# A nanobody against the helices of a sigma-32 factor-like protein

A phenylalanine sat in the middle of this site, on a helix near the target's N-terminus. Leucine and isoleucine side chains from a later helical stretch lay beside it, and charged residues lined the edges. The target was an RNA polymerase sigma-32 factor-like protein from Ramlibacter tataouinensis, possibly just one domain of it, and the binder was a 122-residue nanobody.

Target sequence: MVRDQDDIAIAFSLWEQARKELAEAENRLYDRRKANTDPKALDVLDAEIAVLRVRADRLLGQAIEALREQANKLSGGQRRPDRPGKKN

Starting nanobody: QVQLQESGGGLVQAGDSLRLSCTTSGSLSSIFFVGWFRQAPGEEREFGASITNTGGTLYADSVKGRFTISRDNAKNTVYLQMNSLKAEDTAVYYCAAVRRSRSSGGSYDEYWGQGTQVTVSS

Folding the sequences together gives this model.
């Protein structure tokens, strides 16, 4: 059975990957603007970045929901965060 | 190991402002997500606002335009500026932080503070 911490790790991993993809696309746009690339090609990159930004925002929202669900599964008030497993 | 401490809560009147602080025991620069959540009596904890290590912010619809989240890496602190407070904002406010686990790639550690009470009188 998947634990709450596993759900949180999966959600933040997906968000981190989406954030990296967005950053890579933004770097490509920066490079193409410095090279005075054709405006139509820049419009295509702008559209790609808009889609990637929406996806990254959605995944962050899912990660936030995973945190909220963890907190709400604990009865009666605030729960001290669990120590990570074999982190060190 | 990250410890979080909220402060700045209190009793205020509707329309007032408060600023909450979430101070981390470790470097805030290694923490890629900090969020503020709140829990009113008898209700589930709900999301309020968050800020990432790149500065991106996100707000719940119920607080958008009234609350502002910010971070100060030099002070290892995330702030929640709460303006135009309403009775409905009465809750215990918690901060949560997430960082990448050092011991296994792809894993994440989450930490919660103890909470600070905000009470807004009408």
């Amino acid at each position: 059975m998947v634990r709450d911490q596993d759900d949180i790790a999966i959600a933040f991993s997906l968000w981190e990957q989406a954030r990296k993809e967005l950053a890579e696309a933004e770097n490509r746009l920066y490079d193409r603007r410095k090279a005075n690339t054709d405006p139509k090609a820049l419009d295509v990159l702008d559209a790609e970045i808009a889609v990637l930004r929406v996806r990254a925002d959605r995944l962050l929202g899912q990660a936030i929901e995973a945190l909220r669900e963890q907190a709400n599964k604990l009865s009666g008030g605030q729960r001290r965060p669990d120590r990570p497993g074999k982190k060190n | 190991q990250v410890q979080l401490q909220e402060s700045g809560g209190g009793l205020v009147q509707a329309g007032d402002s408060l600023r909450l602080s979430c101070t981390t025991s470790g470097s805030l620069s290694s923490i890629f997500f900090v969020g503020w959540f709140r829990q009113a009596p008898g209700e589930e904890r709900e999301f309020g606002a968050s800020i990432t290590n790149t500065g991106g912010t996100l707000y719940a619809d119920s607080v958008k335009g009234r609350f502002t989240i910010s971070r100060d890496n030099a002070k290892n602190t995330v702030y929640l500026q709460m303006n135009s407070l309403k009775a409905e904002d009465t809750a215990v406010y918690y901060c949560a932080a997430v960082r990448r686990s050092r011991s296994s790639g792809g894993s994440y550690d989450e930490y919660w503070g103890q909470g600070t009470q905000v009470t807004v009188s009408s």

Every structure and outcome here came from computation, and none was checked by experiment. Residues are numbered sequentially along each chain, without an antibody numbering scheme.

In the starting model, that phenylalanine, the target's Phe12, was surrounded by the nanobody's Phe32 and Phe33 from CDR1 and Val98 and Tyr108 from CDR3. The framework also took part. Its Phe37, Phe47 and Trp112 covered the target's helix from Ile64 to Ala71, while its Glu44 formed a salt bridge with the target's Arg68. At each step, a script made one or more substitutions in the current lead, the best design so far, and the variant was compared with that lead.

## CDR3 and the N-terminal helix

Step 1, Y111L, scored below the starting design. Position 111 lay at the end of CDR3, and neither tyrosine nor leucine kept a steady hold on the target, so the contacts did not explain the loss. The ring may have helped support the loop. Tyr111 stayed.

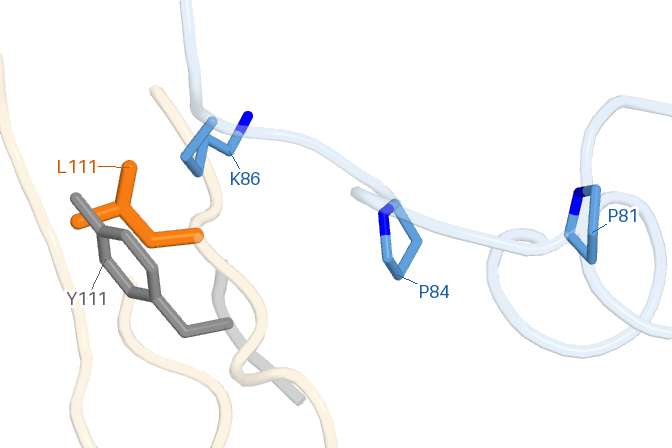
Y111L with target residues Pro81, Pro84 and Lys86; in the close-ups, the old side chain is gray, the new one orange and the target's residues blue. The close-ups each come from a single predicted structure, whose polar contacts are dashed; the text goes by what most predictions agree on, which may be fewer bonds.

Step 2 combined T54G+Y108W and came out about level with the lead. In CDR2, threonine and glycine at 54 both only grazed the target's Arg19. The nanobody's Tyr108 had rested on Ala9, Phe12 and Ser13 and hydrogen-bonded to Glu16. Tryptophan covered much the same surface but hydrogen-bonded to Ser13, and the pose shifted, bringing the binder's Phe32 against Arg19. The rearrangement offered no net advantage, and neither substitution was kept.

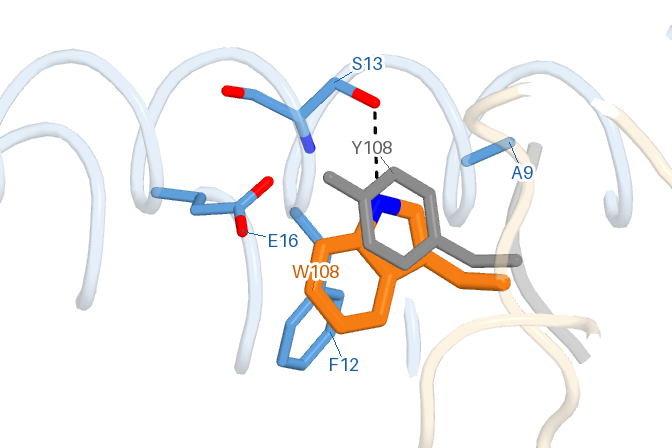
Y108W with the target's Ala9, Phe12, Ser13 and Glu16.

## The aromatic side chains around the target's Phe12

F33I, in step 3, produced a large predicted loss. The nanobody's Phe33 had spanned both helical stretches, touching the target's Phe12 on one side and Leu60, Ile64 and Leu67 on the other. With isoleucine, the complex could no longer be modelled with confidence. Isoleucine is hydrophobic too, so the patch probably called for the shape and reach of the flat ring as well. The lead kept Phe33.

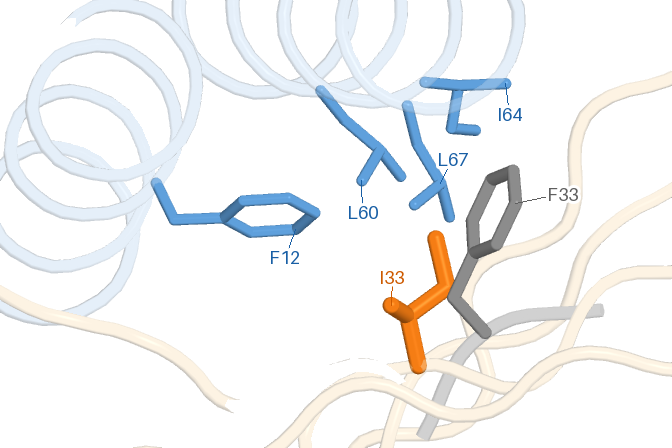
F33I with the target's Phe12, Leu60, Ile64 and Leu67.

Step 4 tried Y108K, which scored far below the lead and was dropped. Lysine might have paired with the target's Glu16, the tyrosine's hydrogen-bond partner, but no reliable pose emerged. One possibility was that a positive charge sat poorly over Ala9 and Phe12. This step alone could not separate the cost of adding lysine from that of removing the ring.

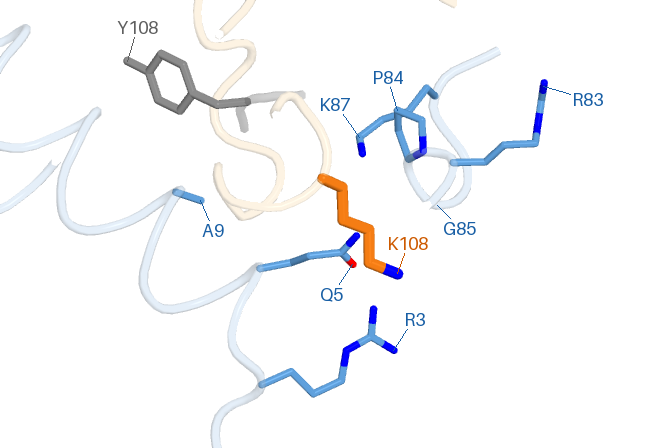
Y108K, with the variant laid onto the earlier design's pose, near target residues including Arg3, Gln5, Ala9, Arg83 and Lys87.

In step 5, F33H+S103A brought a large predicted loss, and the nanobody's placement became uncertain. Ser103, in CDR3, had made no lasting contact with the target, whereas Phe33 had sat in the middle of its hydrophobic patch. Histidine, a smaller and more polar ring, was therefore the likelier cause, although the paired substitutions left that unproven. Both were discarded.

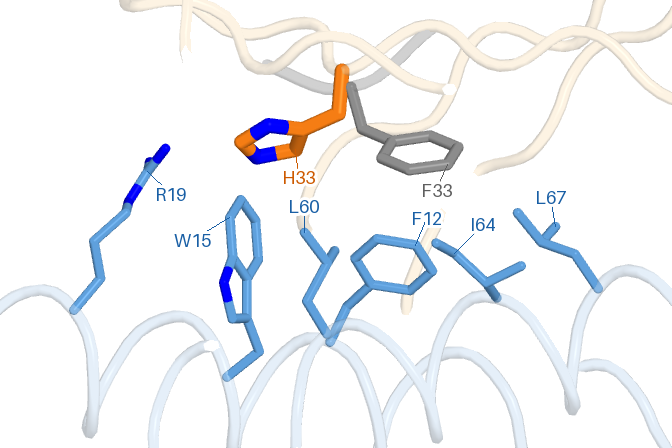
F33H, with the variant laid onto the earlier design's pose, among the target's Phe12, Trp15, Arg19, Leu60, Ile64 and Leu67.

Step 6, F32Y, made no real difference to the score. The binder's Phe32 had leaned on the target's Phe12 and Trp15. Tyrosine kept Trp15, left Phe12, and lay against Glu16 with a hydrogen bond to it. The polar contact may simply have balanced the lost packing, and the starting design remained the lead.

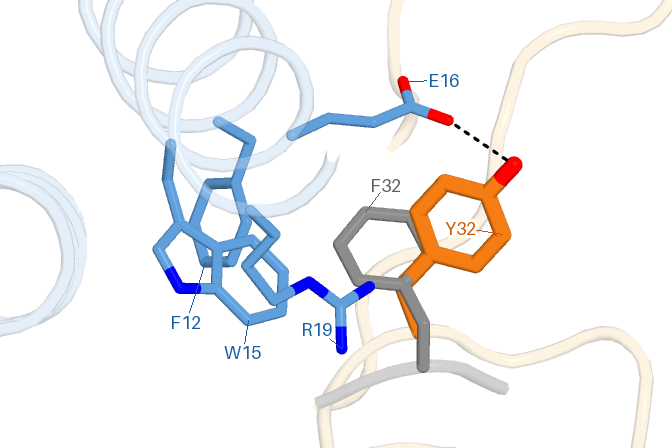
F32Y with the target's Phe12, Trp15, Glu16 and Arg19.

## Along the CDR3 loop

G106M, in step 7, scored about the same as the lead. Glycine had no persistent target contact here, and the long, hydrophobic methionine found none either. The loop evidently had room for it, but it was not carried forward.

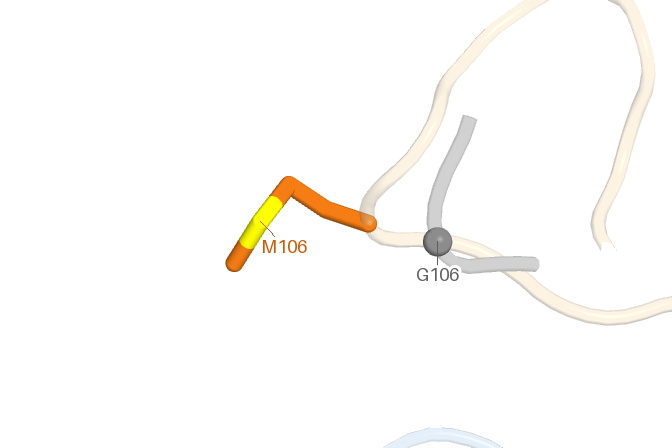
G106M, with no target residue close enough to be drawn.

Step 8 moved next door with G105S and left the score essentially unchanged. Position 105 stayed clear of the target before and after, so serine's hydroxyl had no partner across the interface. Glycine was retained.

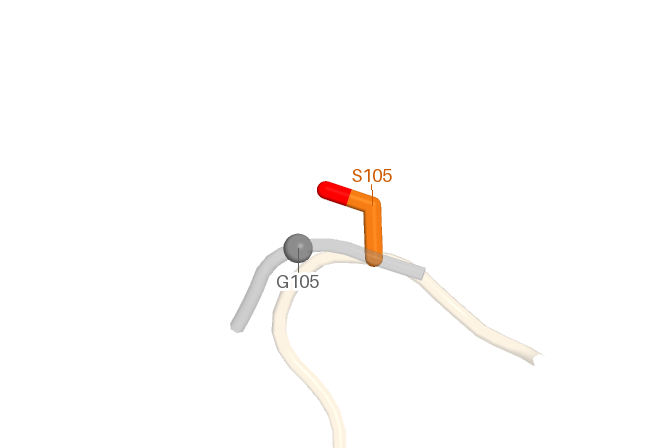
G105S, with no target residue near enough to appear.

With V98P, step 9 fell far below the lead. The nanobody's Val98, near the start of CDR3, had touched both Phe12 and Leu67 of the target, and the proline variant yielded no trustworthy complex. Proline lacks a backbone NH and restricts the chain's angles, so it may have distorted the base of the loop as well as disturbing that packing. Valine stayed.

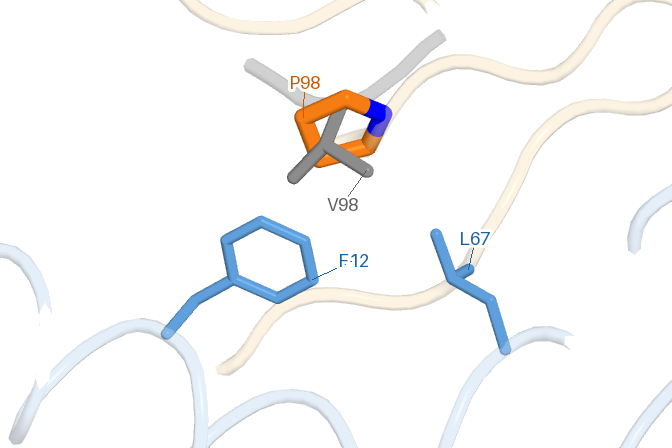
V98P, with the variant laid onto the earlier design's pose, beside the target's Phe12 and Leu67.

Step 10, E110P, scored above the lead. The binder's Glu110 had lain against the target's Ile8, Leu67 and Gln70, hydrogen-bonding to Gln70. With proline the pose shifted, and position 110 rested on Gln5 and Ile8. A hydrogen bond was given up, but a negative charge was also removed from a largely nonpolar spot, which may have mattered more. Stiffening of the loop could have contributed too. The E110P variant became the current lead.

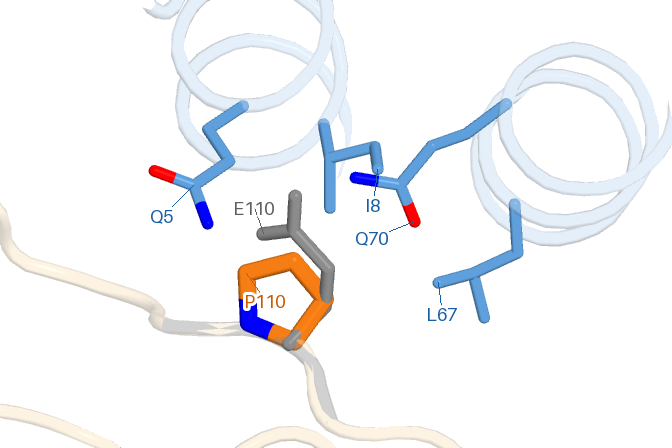
E110P, with the old binder laid onto the new pose, beside the target's Gln5, Ile8, Leu67 and Gln70.

## CDR2 and the charged rim

Step 11 introduced N53D+L58R, for a predicted gain. In the current lead, Asn53 only brushed the target's Arg19, and Leu58 made glancing contact with Leu60 and Ile64. Asp53 formed a salt bridge with Arg19. Arg58 formed another with the target's Asp57, hydrogen-bonded to that residue's backbone and lay along Leu60. Elsewhere, the binder's Phe32 lost a contact it had picked up with Glu16.

Two marginal positions now carried charges opposite to those of their target neighbors, a plausible reason for the gain. Neither substitution was tested alone, so the credit belonged to the pair, and both joined the lead.

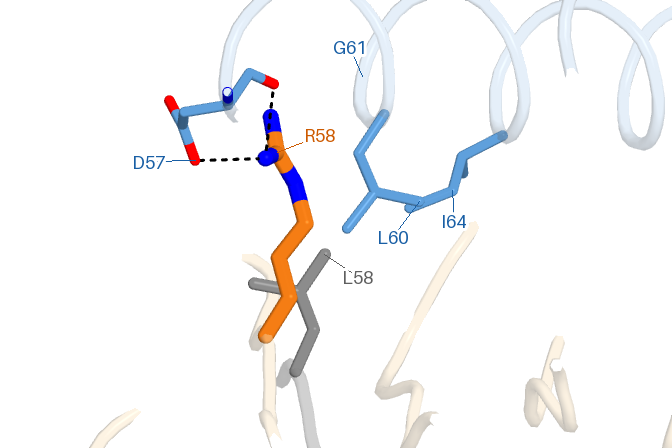
L58R with the target's Asp57, Leu60, Gly61 and Ile64.

## The CDR3 face toward Ile8 and Glu16

Y108S+P110R, in step 12, scored level with the current lead. Serine gave up the tyrosine's contacts with the target's Ala9, Phe12, Ser13 and Glu16, while Arg110 touched Leu67 as well as the Ile8 that proline had reached. The binder's Phe32 returned to Glu16, Val98 left Leu67, and Trp112 lost its hydrogen bond to Gln70.

Gains and losses may have cancelled, but the result suggested that this lead needed neither a ring at 108 nor proline specifically at 110. The pair was not adopted.

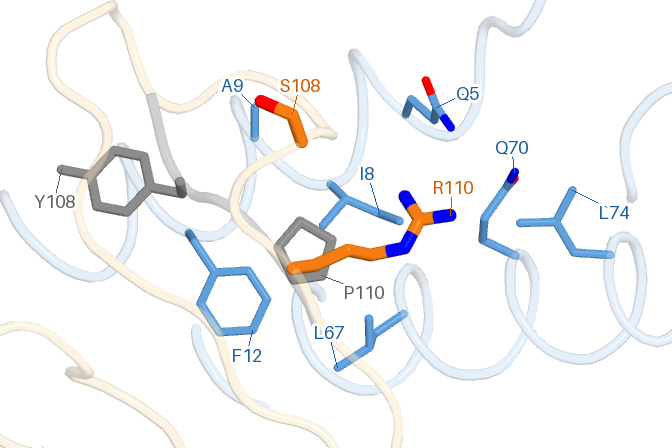
Y108S+P110R with target residues including Gln5, Ile8, Ala9, Phe12, Leu67 and Gln70.

Step 13 repeated G105S on the updated lead, with no appreciable change in score. Once again neither residue engaged the target, and Gly105 remained.

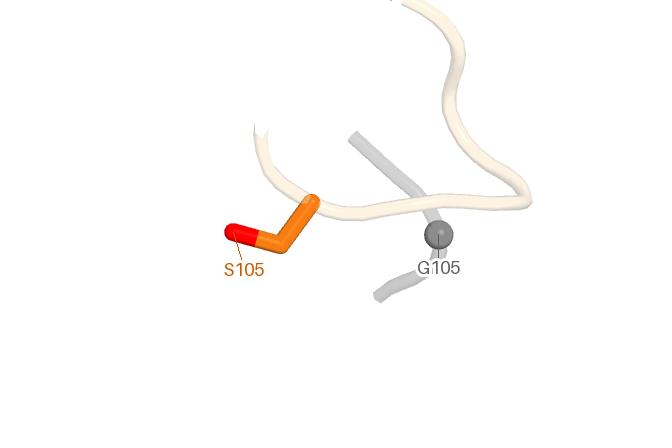
G105S in the updated lead, with no target residue within drawing range.

Step 14, R100L+Y108A, was also a draw. The binder's Arg100 had formed a salt bridge with the target's Glu16 while sitting close to the like charge of Arg19, and leucine made no steady contact at all. Alanine at 108 kept only Phe12. Relief from repulsion may have offset the lost attractions. With small residues twice tolerated at 108, the loss in step 4 looked more like a problem with lysine itself, though the leads and accompanying substitutions differed. Arg100 and Tyr108 stayed.

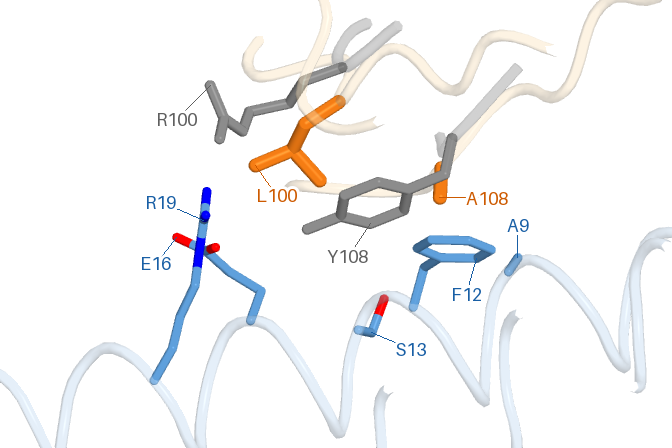
R100L+Y108A with the target's Ala9, Phe12, Ser13, Glu16 and Arg19.

## CDR1 across the site

Step 15 made the single substitution F32I and scored above the current lead. Phenylalanine had touched the target's Phe12 and Trp15, whereas isoleucine rested only against Glu16. Those contacts offered no clear reason for a gain, though a less bulky side chain may have let the surrounding residues settle better. Ile32 was carried forward.

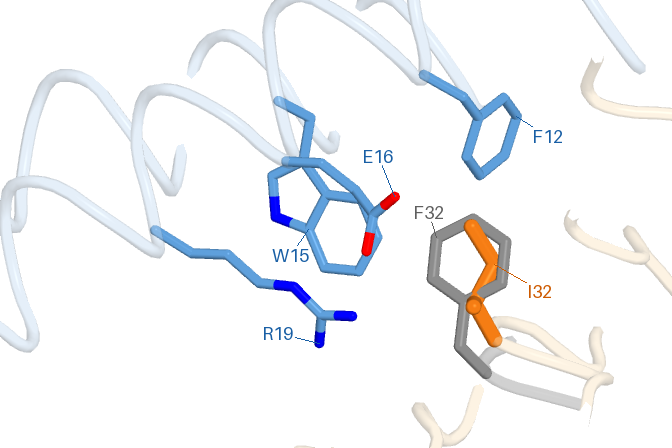
F32I with the target's Phe12, Trp15, Glu16 and Arg19.

I32R followed in step 16 and roughly matched the new lead. Arg32 formed a salt bridge with the target's Glu16 but also came close to the positive Arg19. Meanwhile, the binder's Arg100 lost exactly those interactions. One arginine had in effect taken over from another, which could explain the tie. Isoleucine was kept.

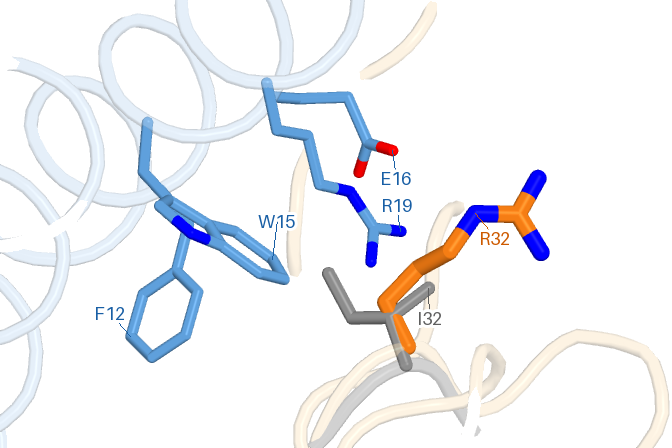
I32R with the target's Phe12, Trp15, Glu16 and Arg19.

Step 17, F33S, gave a predicted loss. Serine still touched the target's Phe12, and the binder's Ile32 gained a contact there, but position 33 no longer reached Leu60, Ile64 or Leu67. Losing that link between the helices was the likely cost. The drop was milder than with isoleucine or histidine, although those had been tried on a different lead. Phe33 remained.

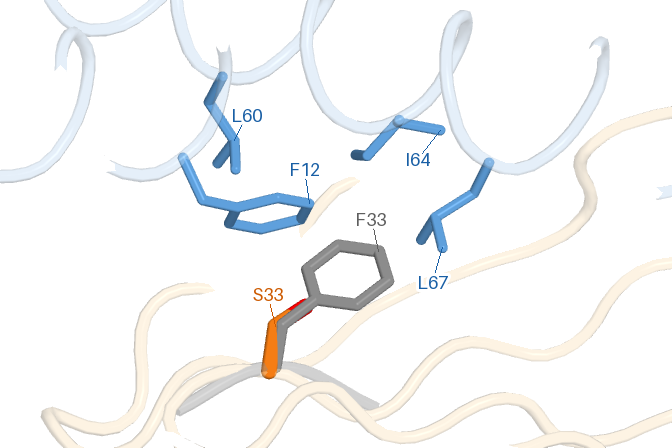
F33S with the target's Phe12, Leu60, Ile64 and Leu67.

## The whole interface

The best design was the lead from step 15, carrying F32I+N53D+L58R+E110P. It scored far above the starting nanobody, and its interface was predicted with confidence.

Final nanobody: QVQLQESGGGLVQAGDSLRLSCTTSGSLSSIIFVGWFRQAPGEEREFGASITDTGGTRYADSVKGRFTISRDNAKNTVYLQMNSLKAEDTAVYYCAAVRRSRSSGGSYDPYWGQGTQVTVSS

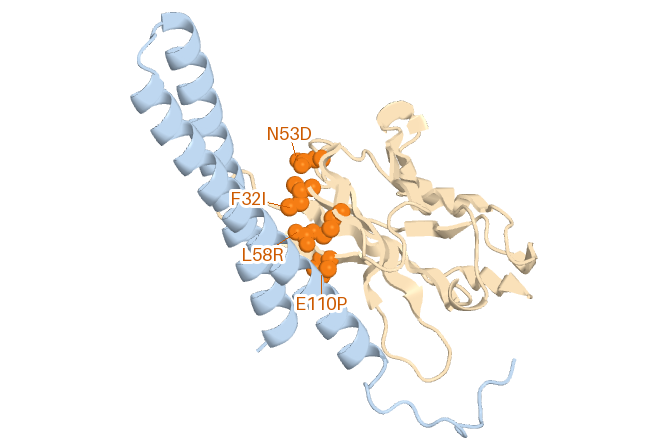
The final complex, with the target in pale blue, the nanobody in pale orange and the side chains that differ from the start as orange spheres.

The predictions favored a hydrophobic center over the target's Phe12, Leu60, Ile64 and Leu67. Phenylalanine at binder position 33 outscored every replacement tried, and valine at 98 was strongly preferred to proline. The framework's Phe37, Glu44, Arg45, Phe47 and Trp112 held the helix from Ile64 to Asn72 in both the starting and final models, but were never varied.

At the rim, the predictions favored complementary charges, with Asp53 facing the target's Arg19 and Arg58 facing its Asp57, tested only as a pair. Proline beat glutamate at 110, beside the target's Ile8, and isoleucine beat phenylalanine at 32, where arginine did about as well as isoleucine. Positions 105 and 106 offered no gain, and 108 accepted large or small uncharged residues in the combinations tried. The changes to avoid, by these predictions, were replacing the ring at 33, or placing proline at 98, lysine at 108 or leucine at 111.